A glutamate set among the hydrophobic side chains of a few strands gives this site a distinctive polar anchor. The target is a cyclic nucleotide-binding domain-containing protein from Bacillota, and the binder is a 70-residue, two-helix minibinder. All structures and outcomes here are computed rather than measured, reflecting how a structure prediction model rates each variant's interface.

Target sequence: MNTKLSLFDGITPEEYNRMMVCFQAAEKSFSTDETVCFYADYPDRIGYLLEGEAAIIRTHMDGRQTILEYLKTGDVFGSALSALSPNGDSLQVICTKSCKIQFIDYAHLIRRCPNACSFHSLLVSNALQLISRKAIALGEHLEILSQRTTKEKLLCYFEKLAQEQHSDSFTLPFSLSTLADYLSVDRSAMMRELKKLKAEGIVKSERKTFTLVEYRQN

Starting binder: RRRRRRRRRRRRRRRREKREEVRDLKREIPKKFKKARKAVDGGGDPSDEKLPKLLDKVMKVVFKLYKILA

The two are predicted to dock like this:
């Protein structure tokens, strides 16, 4: 069973307090549905989600939204994303639940520590592990989106969840409406395919628990 | 007519290049993670310059993945 990594693992309270001063760190609270940042508007900072849940969203010119990433307590975001938004207004971080977020200046994080502080190396190492996990998750999201049909996207996603949870039975981390956004498909079409998968006996569900039934290709 | 066919070929080439880039990034990520883990386990030197540079390289991988998603 995997233990969830924290950005501050191994950092003492005294070191944490020094870090807050040295890195110009700031803690802010946000309400549900509140926008944390538009990437064009923010300087190079890393956000660490202390509490809550959020999403990184692109809003297209027609108002349609694409979810780039879901953020849970303990996830990092920001920084390199500031360079993605040539016009800024199309990318934002929105809280899906009330959030508490710690901001840390990225330039201070990646610079050589002039005082050779042990907590700086540990903080960078923790951030590196968190960001590496993010890169893996984004690659998996792209793999799902590369599937041609809604059915294929659903099955690819369910197989990923089964592997991640080490079980053919798993829970969805978000609503079916949110899932449609994550898969970038029409919700009605997704629900029809899910109904077909259930009718064919490929998938079973009870509330938010889903089960992939073993199937064979013909 | 000729310009329309050239646009279709450009779109195909870009899609192929994106798929290859994603495949390369997916292969590269575990290597960078393994190097980071090894550096942490083997040293713990607070002045080690390799960790900040490795973090920056992985952040650039995340940036490329977001560009593909967008």
């Amino acid at each position: 069973m995997n233990t969830k990594l924290s950005l501050f693992d191994g950092i003492t309270p005294e070191e944490y307090n020094r870090m807050m001063v040295c890195f110009q760190a700031a803690e802010k609270s946000f309400s549900t549905d509140e926008t944390v940042c538009f990437y064009a508007d923010y300087p190079d900072r890393i956000g660490y989600l202390l509490e809550g849940e959020a999403a990184i969203i692109r809003t297209h010119m027609d108002g349609r939204q694409t979810i780039l990433e879901y953020l849970k307590t303990g996830d990092v975001f920001g920084s390199a994303l500031s360079a993605l938004s040539p016009n800024g207004d199309s990318l934002q971080v929105i809280c899906t639940k009330s959030c508490k977020i710690q901001f840390i200046d990225y330039a201070h994080l990646i610079r050589r520590c002039p005082n050779a502080c042990s907590f700086h190396s540990l903080l960078v190492s923790n951030a590196l592990q968190l960001i590496s996990r993010k890169a893996i998750a984004l690659g998996e999201h792209l793999e799902i989106l590369s599937q041609r049909t809604t059915k294929e996207k659903l099955l690819c996603y369910f197989e990923k969840l089964a592997q991640e949870q080490h079980s053919d039975s798993f829970t969805l981390p978000f609503s079916l409406s949110t899932l449609a956004d994550y898969l970038s498909v029409d919700r009605s079409a997704m629900m029809r395919e899910l109904k077909k998968l259930k009718a064919e006996g490929i998938v079973k569900s009870e509330r938010k628990t889903f089960t992939l039934v073993e199937y064979r290709q013909n | 007519r000729r310009r329309r066919r050239r646009r279709r070929r450009r779109r195909r080439r870009r899609r192929r290049e994106k798929r290859e880039e994603v495949r390369d990034l997916k292969r590269e990520i575990p290597k960078k993670f393994k190097k980071a883990r090894k550096a942490v386990d083997g040293g713990g030197d607070p002045s080690d310059e390799k960790l900040p540079k490795l973090l920056d390289k992985v952040m650039k991988v995340v940036f490329k993945l977001y560009k593909i998603l967008a």

That glutamate, target E69, hydrogen-bonds to binder Y66. The binder's second helix also lays L55, V58, M59, V62 and L65 along a target helix bearing L128, I131, A135 and L138, and its first helix runs alongside. All mutations below are in the binder.

## Round 1: positions 36 and 62

A to L at position 36 and V to Y at position 62 sharply decrease predicted affinity. Originally, A36 rests on target L128, and V62 on target K134 and A135. The larger replacements may crowd these spots, but the variant cannot be placed reliably, so neither can be singled out. The starting design remains the current lead.

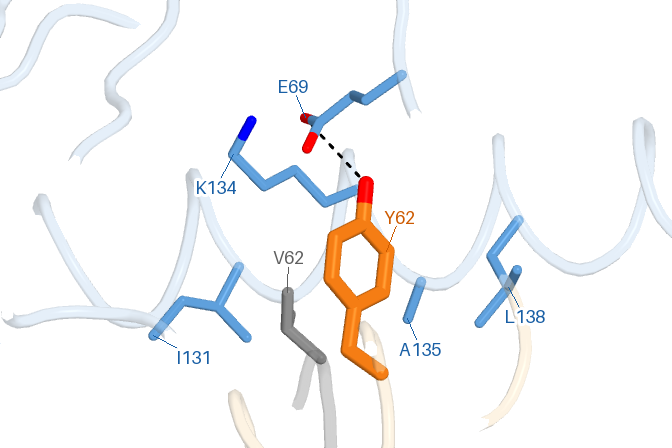
V to Y at position 62 beside target E69, K134 and A135, with the old side chain gray, the new one orange and target residues blue. These views use one predicted model apiece and draw its polar contacts as dashes; the text counts only contacts that most of the models share.

## Round 2: positions 11 and 18

With R to L at position 11 and K to T at position 18, predicted affinity increases. Neither first-helix position holds a lasting target contact before or after, so any effect is probably indirect. Binder R19 takes over from V22 against target L142, and binder K26 trades a salt bridge with target E143 for packing against I136. Both mutations carry forward.

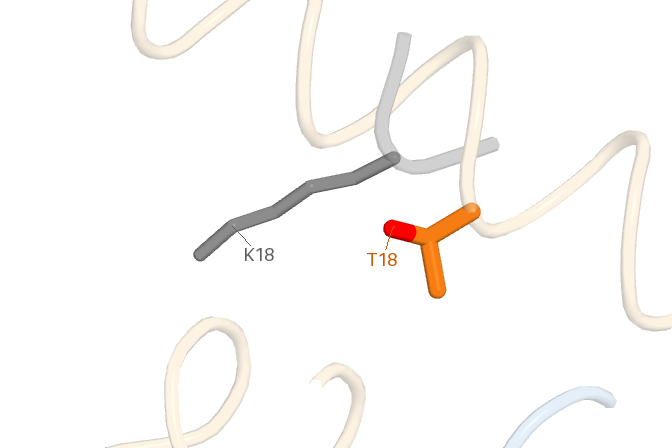
K to T at position 18, with the old binder overlaid on the new pose and no target residue near enough to draw.

## Round 3: positions 46 and 70

P to M at position 46 comes with A to P at position 70, and predicted affinity rises. Loop position 46 gives up its backbone hydrogen bond to target R112. At the C-terminus, A70 lies against target R58 and L68, whereas P70 meets L145, and backbone bonding to R58 passes from A70 to binder Y66 and L69. Proline's rigidity may help seat the tail, though its effect is not isolated. Both join the current lead.

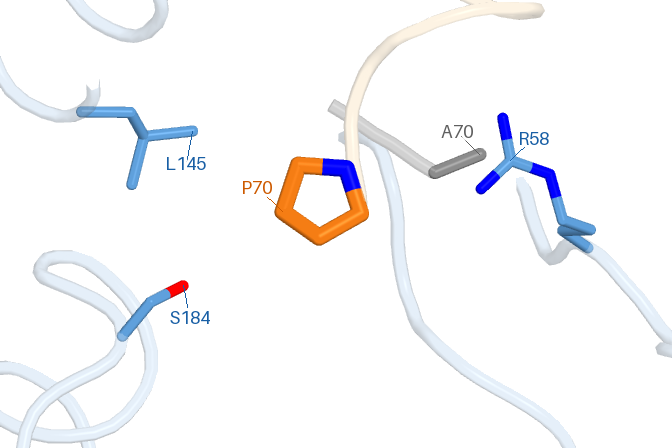
A to P at position 70 near target R58, L145 and S184, with the old binder overlaid on the new pose.

## Round 4: positions 51 and 56

Pairing L to Q at position 51 with D to E at position 56 decreases predicted affinity. Either residue at 51 only grazes the target around V124 and S125. D56 hydrogen-bonds to target Y42 and Y106, while E56 merely brushes Y106. Glutamate keeps the charge, but its extra length may misplace the carboxylate. Neither mutation is kept.

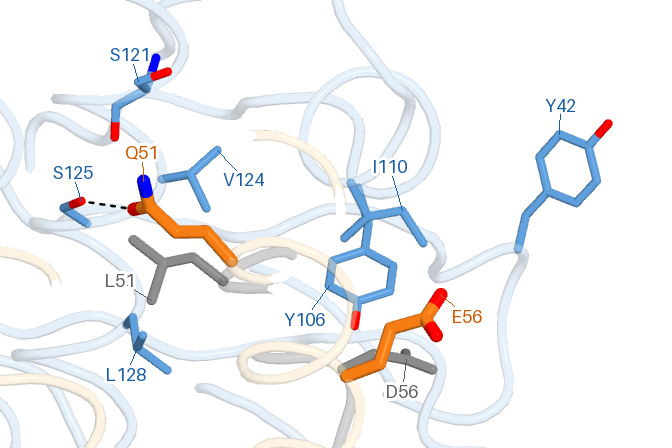
D to E at position 56 and L to Q at position 51, with target Y42, Y106, V124 and S125.

## Round 5: position 22

V to A at position 22 lowers predicted affinity. From the first helix, valine reaches target G139, which alanine hardly does. Glycine has no side chain to offer, so the binder probably has to supply the bulk here. New contacts elsewhere, including a salt bridge from binder K26 to target E140, do not compensate, and V22 stays.

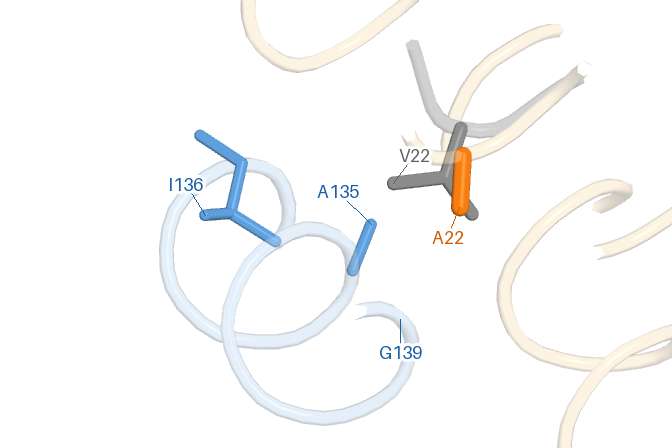
V to A at position 22, opposite target A135, I136 and G139.

## Round 6: positions 15 and 59

After R to T at position 15 and M to L at position 59, predicted affinity decreases. Position 15 touches target L142 either way. L59 keeps target Y106 and I131 but exchanges P43 and I46 for L81. Branched leucine may lack methionine's flexible reach, although T15 could also contribute. The current lead is unchanged.

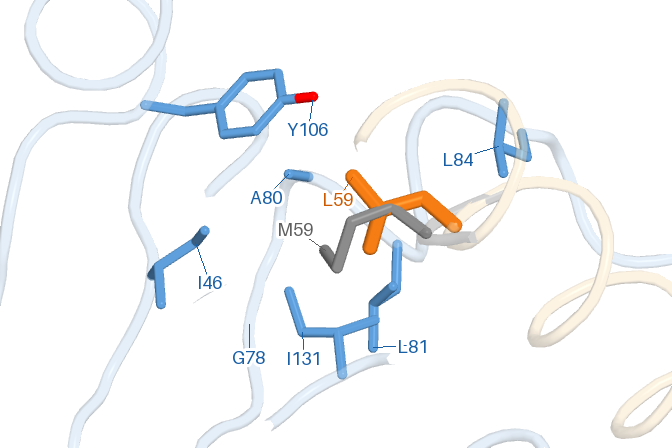
M to L at position 59 among target I46, L81, Y106 and I131.

## Round 7: position 33

F to H at position 33 increases predicted affinity. This first-helix ring still lies against target S125, L128 and Q129, and histidine adds a hydrogen bond to S125. A ring with polar atoms seems well suited to this partly polar patch. Farther away, the backbone of binder P70 gains a hydrogen bond to target T66. H33 enters the current lead.

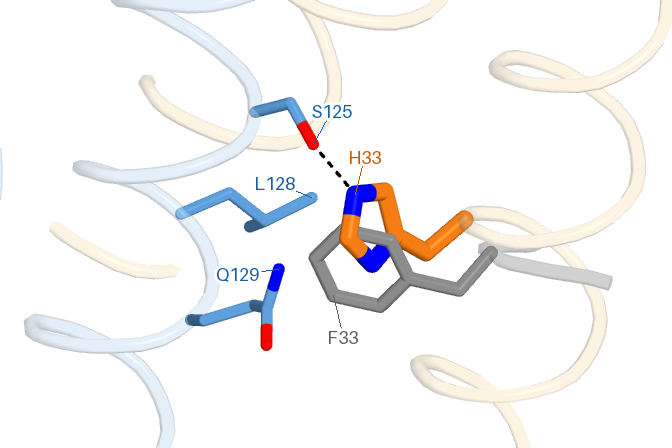
F to H at position 33 against target S125, L128 and Q129.

## Round 8: positions 52 and 59

P to V at position 52 plus M to I at position 59 leaves predicted affinity about level. Early in the second helix, V52 retains proline's contact with target I110 but not V124. I59, like leucine, swaps target I46 for L81. The mutations could each be neutral or could cancel out, and neither is adopted.

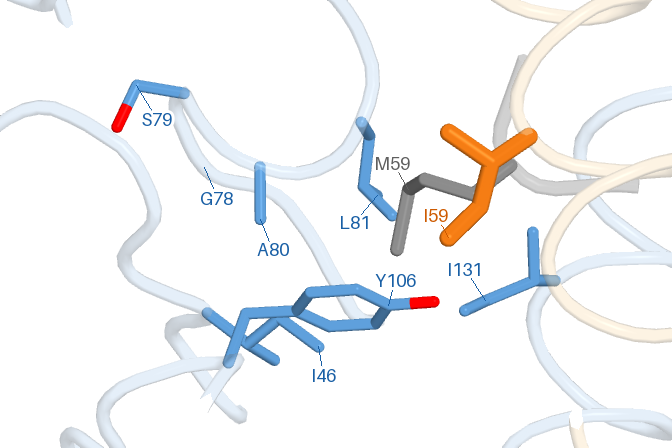
M to I at position 59 with target I46, L81, Y106 and I131.

## Round 9: position 59

Made alone, M to I at position 59 decreases predicted affinity. Target I46 again drops out of reach, supporting the idea that a long, unbranched chain fits this pocket. The comparison also suggests that V52 offsets the cost in round 8, though the contacts do not show how. M59 stays.

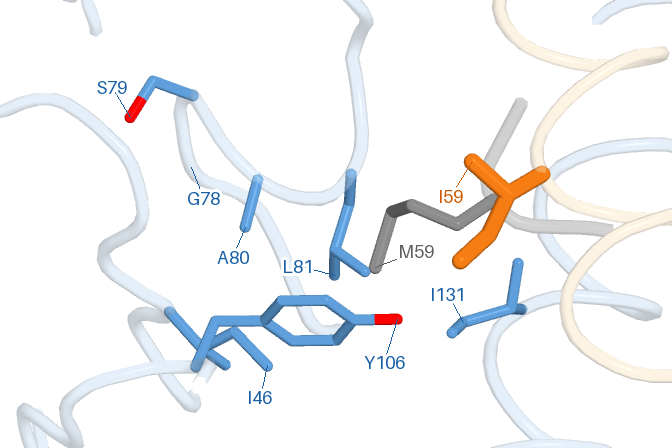
M to I at position 59, surrounded by target I46, A80, L81, Y106 and I131.

## Round 10: positions 29 and 68

I to D at position 29 and I to K at position 68 bring a large decrease in predicted affinity. I29 leans on target L128, but D29 finds no stable partner, while K68 still touches target L142. The binder shifts, and its R15 and R19 lose L142. Placing charges beside leucines is a plausible cost at either position. Both are discarded.

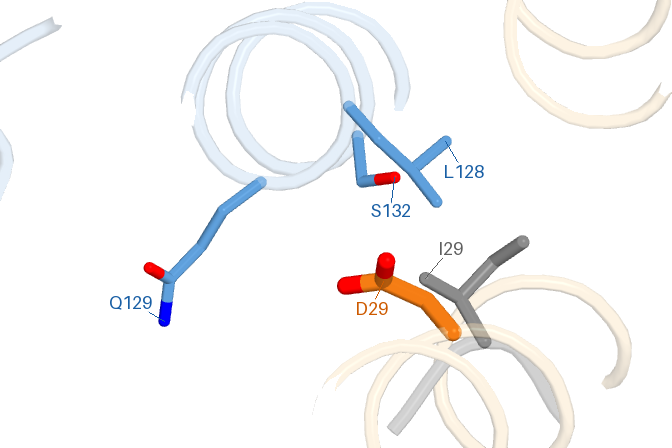
I to D at position 29 near target L128, Q129 and S132.

## Round 11: position 49

E to D at position 49 leaves predicted affinity essentially unchanged. Neither acid consistently engages the target from the start of the second helix, so shortening the side chain probably matters little. The current lead keeps E49.

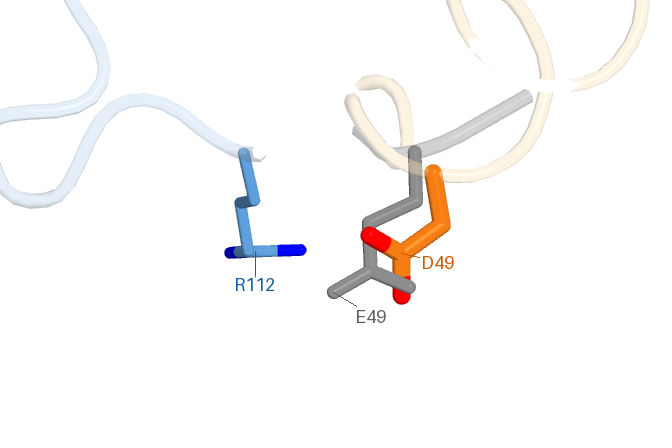
E to D at position 49, with target R112.

## Round 12: positions 22 and 48

When V to R at position 22 accompanies D to F at position 48, predicted affinity falls steeply. R22 keeps valine's contact with target G139 and hydrogen-bonds to its backbone. In the loop, F48 reaches target A116, C117 and S121, where D48 has no regular partner. However, binder R15 and R19 lose target L142, and R19 also loses E143. Arginine may wedge the first helix away, or F48 may reposition it. Neither carries forward.

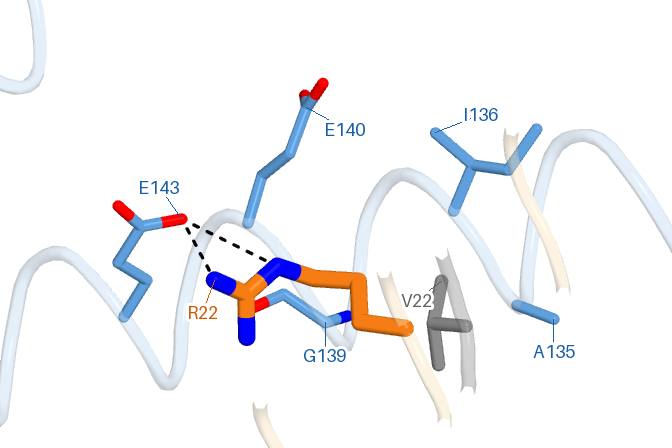
V to R at position 22, facing target G139, E140 and E143.

## Round 13: positions 14 and 66

R to M at position 14 with Y to Q at position 66 decreases predicted affinity. Position 14 has no persistent contact in either form. Q66 preserves the hydrogen bonds to target E69 and R58 and still touches L68, but loses I56 and L138. This suggests that tyrosine's ring matters beyond its polar bonds. The current lead stands.

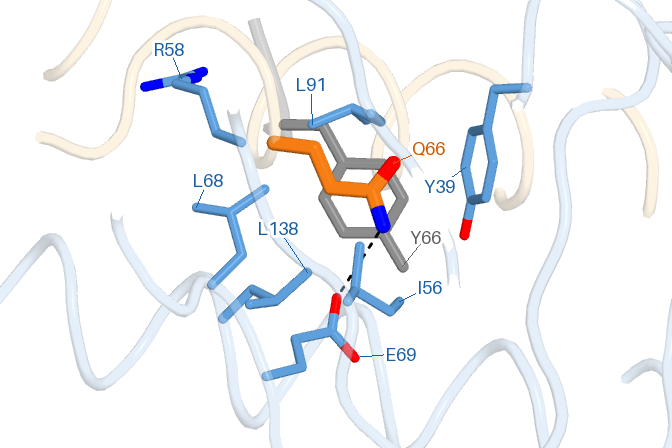
Y to Q at position 66 among target I56, R58, L68, E69 and L138.

## Round 14: position 62

V to Y at position 62, now on its own, greatly decreases predicted affinity. Tyrosine keeps target K134 and A135, adds L138 and hydrogen-bonds to E69. Meanwhile binder P52, L69 and P70 lose target I110, H141 and T66, respectively. The ring probably takes up too much room for the helix to sit well, which could also account for round 1. V62 is retained.

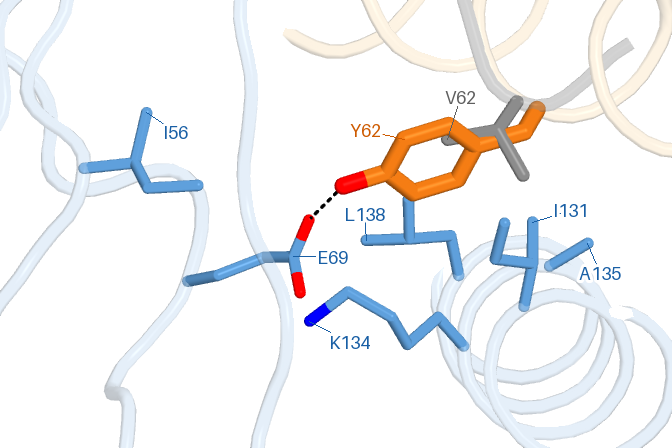
V to Y at position 62 beside target I56, E69, K134, A135 and L138.

## Round 15: positions 26 and 69

Combining K to E at position 26 with L to T at position 69 reduces predicted affinity. Position 26 stays against target I136 despite the charge reversal. T69 keeps the backbone bond to target R58 but trades L138, H141 and L142 for L68. Reduced hydrophobic cover is a likely cause, though E26 may share the blame. Both are dropped.

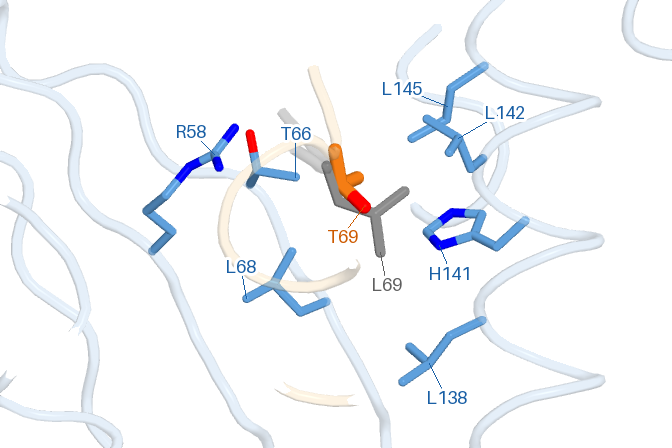
L to T at position 69 near target R58, L68, L138, H141 and L142.

## Round 16: positions 56 and 66

With D to E at position 56 and Y to Q at position 66, predicted affinity decreases sharply. E56 loses the hydrogen bond to target Y106. Q66 adds bonds to the backbone of target L81 and A83 but again gives up I56 and L138. The drop exceeds those in rounds 4 and 13, consistent with accumulating costs, although the accompanying mutations differ. Neither is kept.

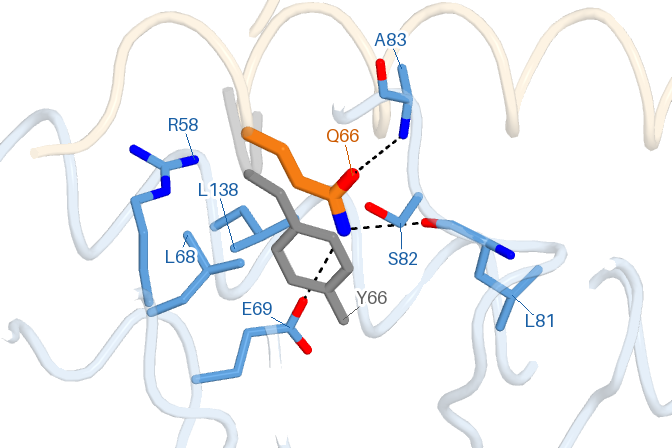
Y to Q at position 66 with target R58, E69, L81, A83 and L138.

## What this target wants

The best design is the one from round 7, with predicted affinity far above the start. It carries L11, T18, H33, M46 and P70.

Final binder: RRRRRRRRRRLRRRRRETREEVRDLKREIPKKHKKARKAVDGGGDMSDEKLPKLLDKVMKVVFKLYKILP

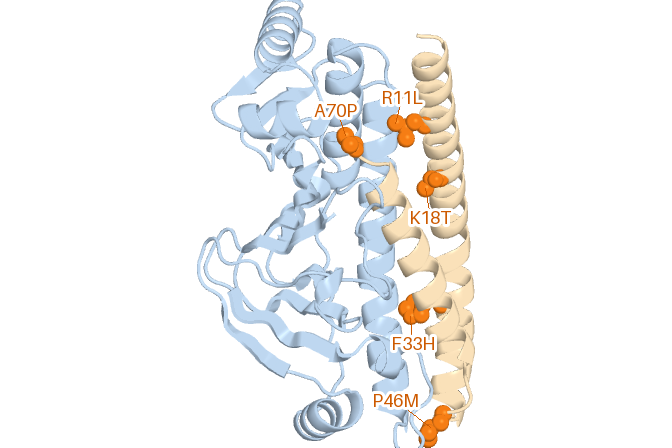
The final complex, with the target pale blue, the binder pale orange and side chains that differ from the start as orange spheres.

The predictions favor a hydrophobic stripe of binder L55, V58, M59, V62, L65 and L69 along the target helix from V124 to L142. Single mutations give the clearest preferences: methionine over isoleucine at 59, compact valine over tyrosine at 62, valine over alanine at 22, and histidine over phenylalanine at 33, where it can bond to target S125.

Paired mutations point more tentatively to an aromatic hydrogen-bond donor at binder position 66 for target E69, a short acid at 56 for target Y106, and hydrophobic side chains at 29, 68 and 69. The favored tail ends in proline and offers its backbone to target R58 and T66.

The predictions argue against bulk at 62, branching at 59 and, less certainly, charge against the target's leucines. Extra hydrogen bonds look worthwhile only when the surrounding packing survives.